User: How can a nanobody grip a largely helical surface where nonpolar side chains sit among both positive and negative charges? The target is toxin ParE1/3/4 from Devosia enhydra, possibly just one domain of it.

Target sequence: MRLRTSLPAKTDIKRLYRASILNFGLAQADRYYDGLDRHLQHIARFPSYGTLRPDLGNLRLSRYGSHHVIYRVDENEIVVLRVLHGHQDVGDAF

Starting nanobody: QVQLVESGGGLVQVGGSLRLSCVVSGSDFRISLIGWYRQAPGKRREMVADILGDFLIDYAGSVKGRFTISRDNAKKTSYLQMNNVKPEDTGVYYCRLLGRYDYWGQGTQVTVSS

Model: It has to cover the nonpolar groups while leaving each charge with a partner or access to water. All structures here are modelled, so every effect on binding is a prediction, not a measurement. Residues are numbered sequentially along each chain, without an antibody scheme. Each design is compared with the baseline, the best design so far.

User: What does D50Y in CDR2 do?

Model: It is expected to reduce affinity. Binder D50 forms a salt bridge with target K14, whereas the tyrosine design has no reliable placement on the target. Trading a small charged partner for a bulky neutral ring is the likely cost.

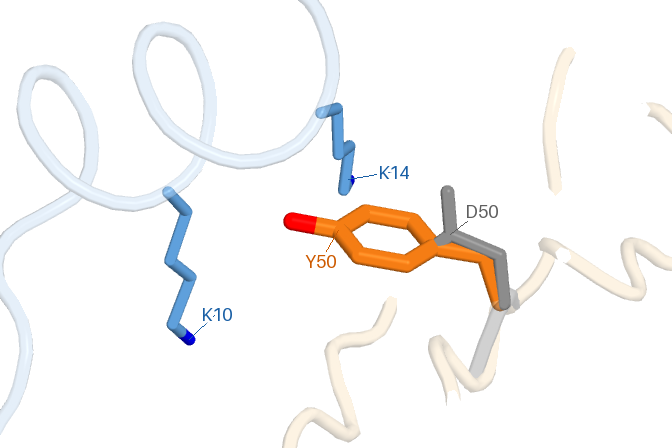
D50Y overlaid on the earlier pose near target K10 and K14, with the old side chain gray, the new one orange and target residues blue. The close-ups each come from a single predicted structure, whose polar contacts are dashed; the text goes by what most predictions agree on, which may be fewer bonds.

User: How does L52I, in the same loop, fare?

Model: The modelled interface deteriorates. Binder L52 rests against target Y17 and Y33 and makes a backbone hydrogen bond to Y33. With isoleucine the pose is uncertain. It is similarly nonpolar but branches closer to the backbone, so shape probably matters beside these rings.

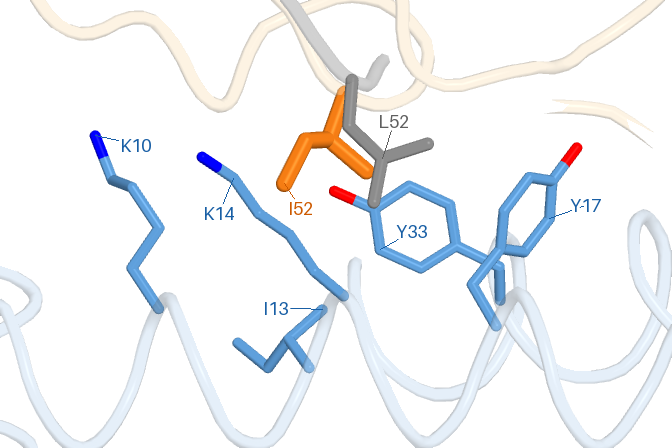
L52I with target K10, I13, K14, Y17 and Y33.

User: What about G53D?

Model: Affinity is expected to fall. This CDR2 glycine only grazes target Y33, and the aspartate design cannot be placed with confidence. There may be little room for a charged side chain, or the loop may need glycine's flexibility.

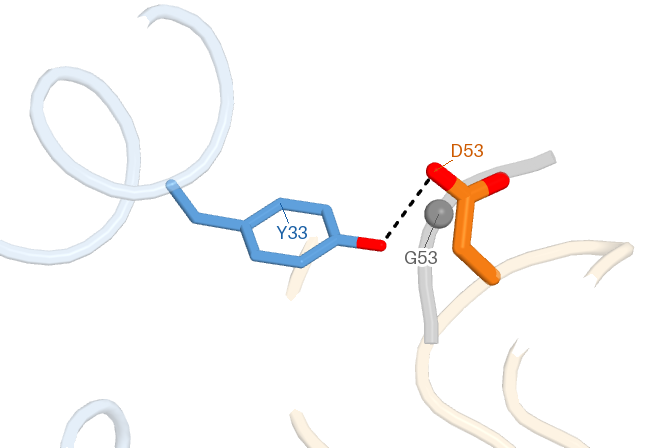
G53D beside target Y33.

User: And D50Q?

Model: The modelled interface deteriorates, so the starting nanobody remains the baseline. Glutamine can form hydrogen bonds but cannot reproduce the salt bridge to target K14, and no dependable pose emerges. Together with D50Y, this suggests that the negative charge matters.

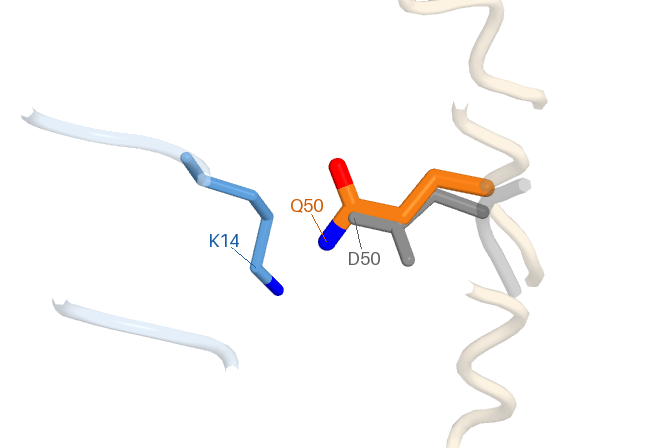
D50Q beside target K14.

User: What happens with L56V in CDR2?

Model: It is expected to enhance affinity, and it enters the baseline. Leucine lies against target T5, K10 and I13. Valine gives up T5, keeps K10 and I13, and adds target K14 and Y33. The shorter side chain may sit more snugly against I13 and the nonpolar stems of the lysines.

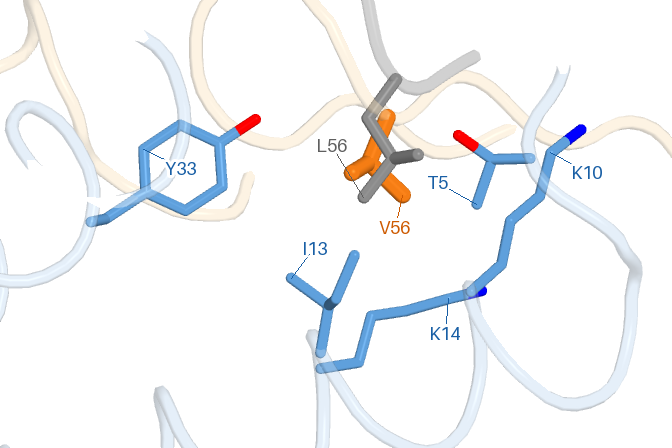
L56V with target T5, K10, I13, K14 and Y33.

User: And L98V in CDR3?

Model: The modelled interface improves, so the baseline becomes L56V+L98V. Both side chains lean on target R18, and the differences appear in CDR1. Binder R30 gains packing against target D30, while binder S32 meets target Y17 and hydrogen bonds to target D30. Binder D28 is no longer close to that residue's like charge, though binder I31 loses its packing against target D30 and Y33. The benefit may come from this resettling of CDR1.

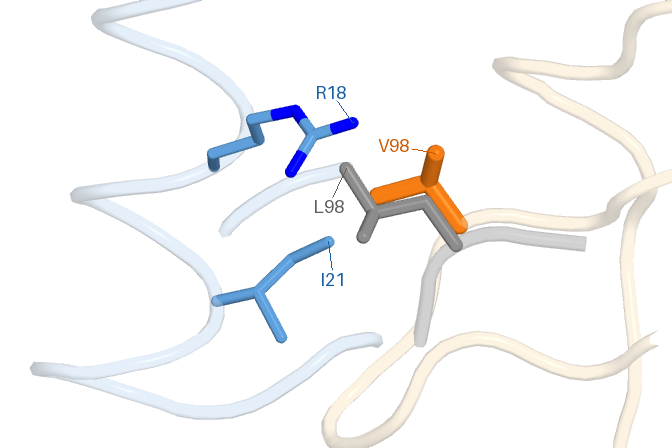
L98V with target R18 and I21.

User: How does V56T compare?

Model: It is expected to reduce affinity sharply. In this baseline, binder V56 contacts target K10, I13 and K14, but the threonine design finds no convincing pose. Threonine has nearly the same shape, with a hydroxyl in place of a methyl, which points to a need for nonpolar character here.

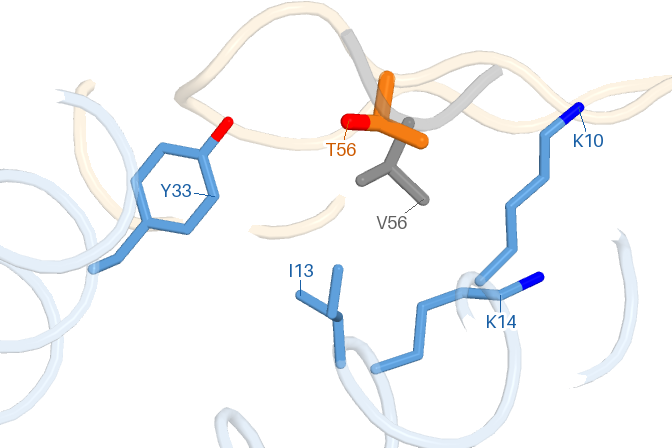
V56T overlaid on the earlier pose, with target K10, I13, K14 and Y33.

User: What does R96D in CDR3 do?

Model: The modelled interface deteriorates greatly. Binder R96 sits near the like charge of target R18, so a reversal looks attractive on paper, yet it leaves the binding pose unresolved. The contacts do not explain this, although arginine might help support the binder's own loop.

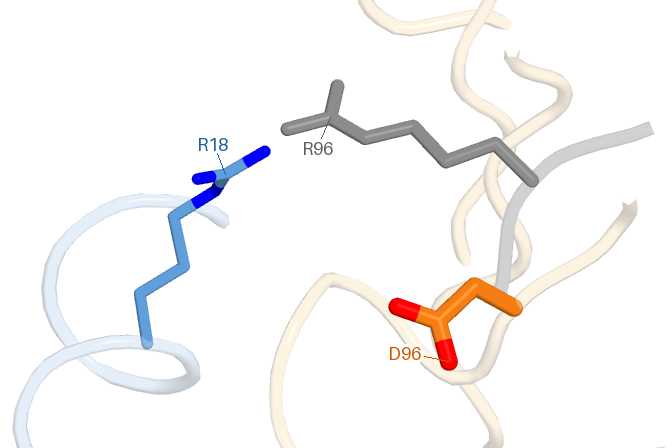
R96D beside target R18.

User: What about F55G in CDR2?

Model: A large drop in affinity is expected. Binder F55 lies against target D37, and the glycine design has no trustworthy placement. Removing the ring takes away a broad packing surface and loosens the backbone, either of which could be responsible.

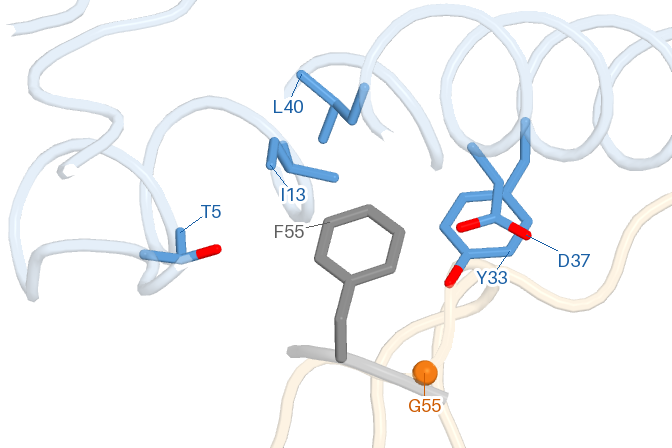
F55G overlaid on the earlier pose, with target T5, I13, Y33, D37 and L40.

User: And I57T, further along that loop?

Model: The modelled interface deteriorates markedly, even though the backbone hydrogen bond to target K10 survives. In CDR1, binder I31 gains packing against target D30, Y33 and D34. Meanwhile binder R30 stops packing against target D30, and binder S32 loses its contacts with target Y17 and D30. This undoes much of the shift seen with L98V, so the harm may be indirect.

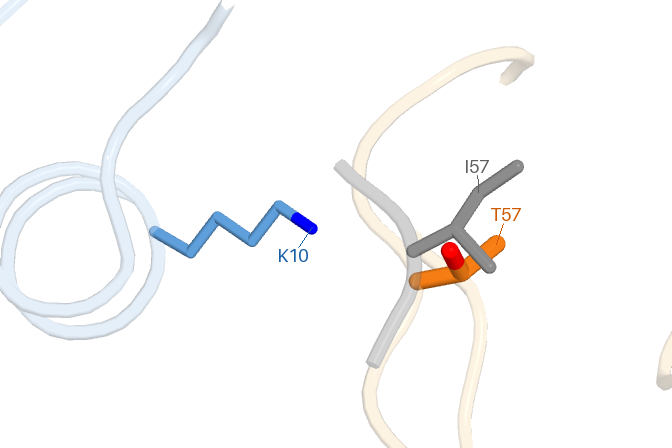
I57T beside target K10.

User: How does L33R in CDR1 fare?

Model: It is expected to reduce affinity substantially. Binder L33 rests on target Y17, and with arginine the pose becomes doubtful. A long, positive side chain probably suits this spot poorly, with target K14 and R18 nearby.

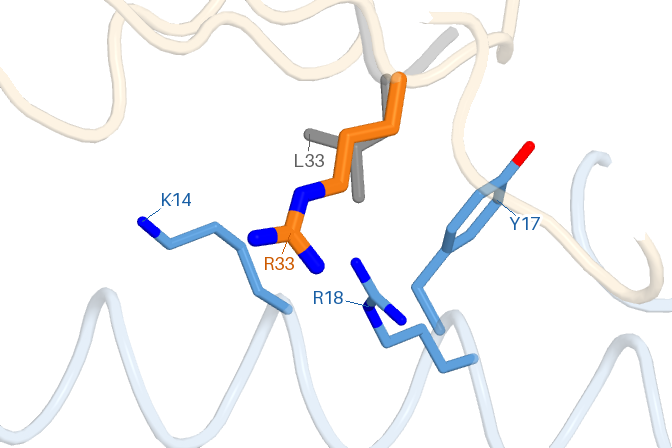
L33R overlaid on the earlier pose, with target K14, Y17 and R18.

User: What happens with I57V?

Model: Predicted affinity is essentially unchanged, and the baseline keeps I57. Valine preserves the backbone hydrogen bond to target K10. Since valine is tolerated and the similarly shaped threonine is not, nonpolar character seems more important here than exact size.

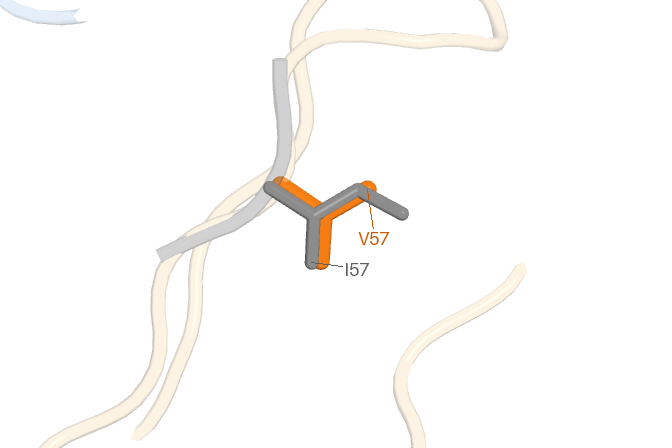
I57V, with no target residue close enough to be drawn.

User: What about G99Y in CDR3?

Model: The modelled interface deteriorates severely. Binder G99 only brushes target I21 and L26, and the tyrosine design cannot be positioned reliably. A large ring may crowd this edge of the site or alter a loop shape that depends on glycine.

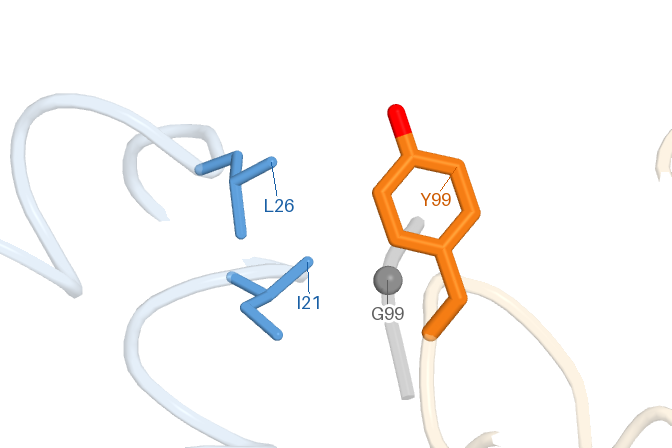
G99Y with target I21 and L26.

User: And V56D?

Model: Expected affinity falls steeply. Valine's packing against target K10, I13 and K14 gives way to an uncertain pose. Although the lysines might seem to invite an acid, this result and V56T both suggest that the position needs a nonpolar group against their carbon stems.

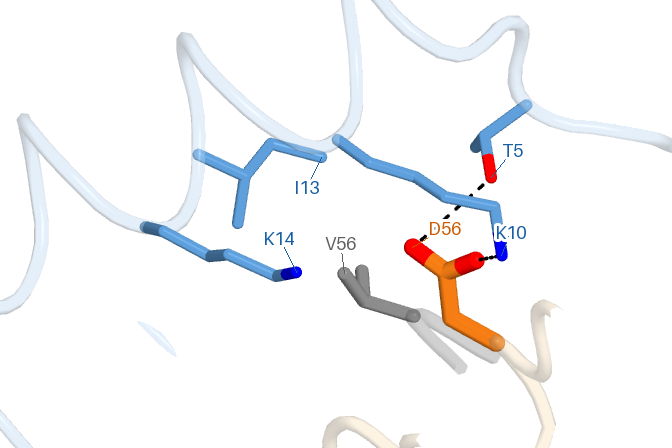
V56D with target T5, K10, I13 and K14.

User: What does G99F do?

Model: It is expected to reduce affinity greatly. The ring does settle against target I21, which glycine scarcely reaches, and binder F55 gains packing with target L3 and a backbone hydrogen bond to target T5. However, packing is lost between binder R30 and target D30, and between binder V98 and target R18. Both aromatic replacements fare badly, so bulk here may disturb the wider fit.

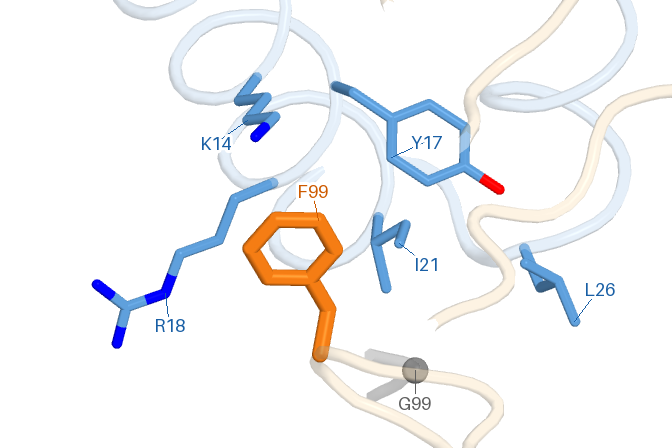
G99F with target K14, Y17, R18, I21 and L26.

User: How does L52Y compare?

Model: The modelled interface deteriorates sharply. In this baseline, binder L52 nestles among target I13, K14, Y17 and Y33, with its backbone hydrogen bond to Y33. Tyrosine yields no credible pose. As with L52I, the space appears to suit leucine's particular shape.

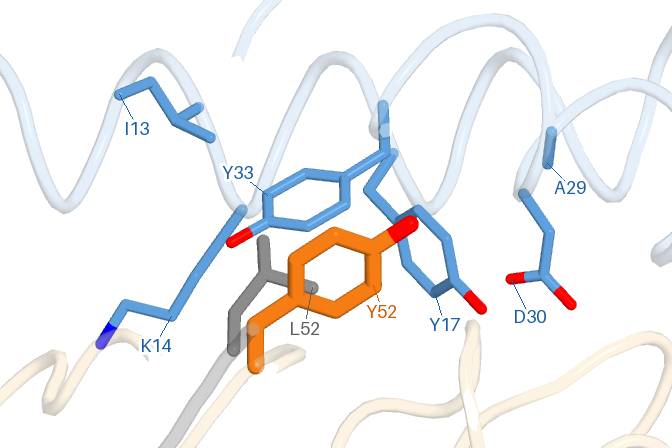
L52Y overlaid on the earlier pose, with target I13, K14, Y17, A29, D30 and Y33.

User: What about D102K in CDR3?

Model: A large loss of affinity is predicted. Binder D102 forms a salt bridge with target R18 in the starting design, but it has no persistent target contact in this baseline, and neither does lysine. Binder R96 even ceases to sit near target R18, so the contacts do not account for the result. Extra positive charge facing a basic helix is one possible cause.

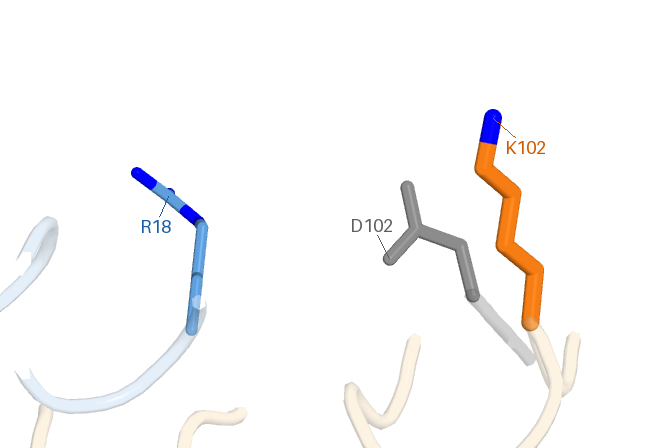
D102K with target R18.

User: And L33V?

Model: The modelled interface deteriorates considerably. Leucine contacts target Y17, while the valine design lacks a well-defined pose. Valine may be too short to reach the ring. Taken with L33R, this suggests that both reach and nonpolar character count.

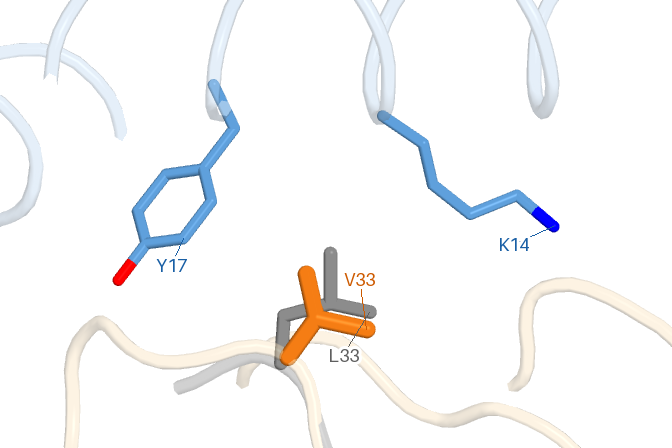
L33V overlaid on the earlier pose, with target K14 and Y17.

User: What happens with F29V in CDR1?

Model: It is expected to enhance affinity greatly, and it joins the baseline. Neither side chain keeps a steady contact with the target, but CDR2's contacts change. Binder F55 gains packing with target L3 and a backbone hydrogen bond to target T5, and binder V56 regains target Y33. Binder L52 loses target I13 and K14, along with its hydrogen bond to Y33. The smaller residue may let the loops reseat, though the F55 gains also appear with G99F and cannot alone explain the outcome.

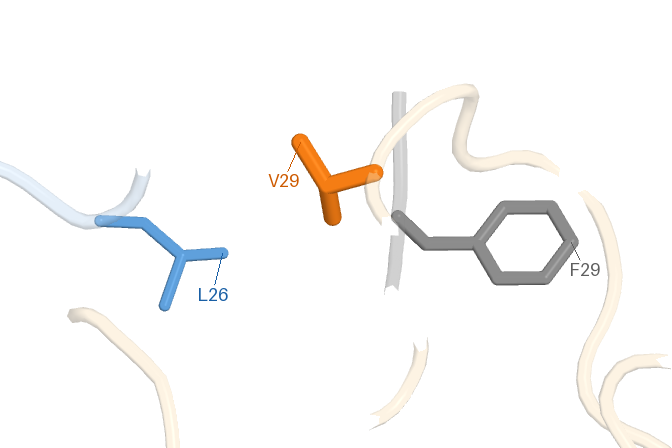
F29V with target L26.

User: Which design is best overall?

Model: It is F29V+L56V+L98V, whose interface is confidently modelled and whose expected affinity is far above that of the starting nanobody.

Final sequence: QVQLVESGGGLVQVGGSLRLSCVVSGSDVRISLIGWYRQAPGKRREMVADILGDFVIDYAGSVKGRFTISRDNAKKTSYLQMNNVKPEDTGVYYCRLVGRYDYWGQGTQVTVSS

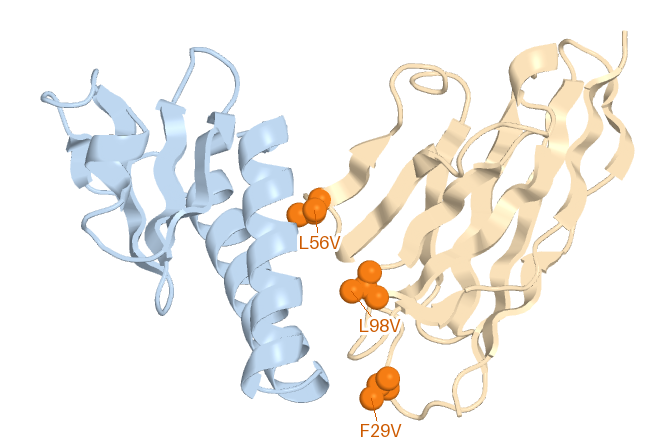
The whole final complex, with the target pale blue, the binder pale orange and side chains that differ from the start as orange spheres.

User: What does this target want from a binder?

Model: The predictions favor a nonpolar center bordered by paired charges, carried mainly by CDR2 and CDR1. Leucines at binder positions 33 and 52 cover target Y17, with L52 also meeting target Y33. A compact valine at 56 fits against target K10, I13, K14 and Y33. The aromatic binder residue F55 spans target L3, D37, L40 and Q41. Backbone hydrogen bonds join binder F55 to target T5 and binder I57 to target K10, and valine serves about as well at 57.

Around that center, the models favor an acid at binder position 50 for target K14. Binder D58 also pairs with target K10 and K14, binder R30 pairs with target D30 and D34, and binder S32 hydrogen bonds to target D30, although no replacement tests those three positions. Valines at binder 29 and 98 appear to help indirectly.

In the binder, the predictions argue against polar residues at 56 or 57, removing the ring at 55, replacing the leucines at 33 and 52, an acid at 53, aromatics at 99, and charge reversals at 96 or 102. They favor smaller nonpolar side chains at selected positions, with the central leucines and the surrounding salt bridges preserved.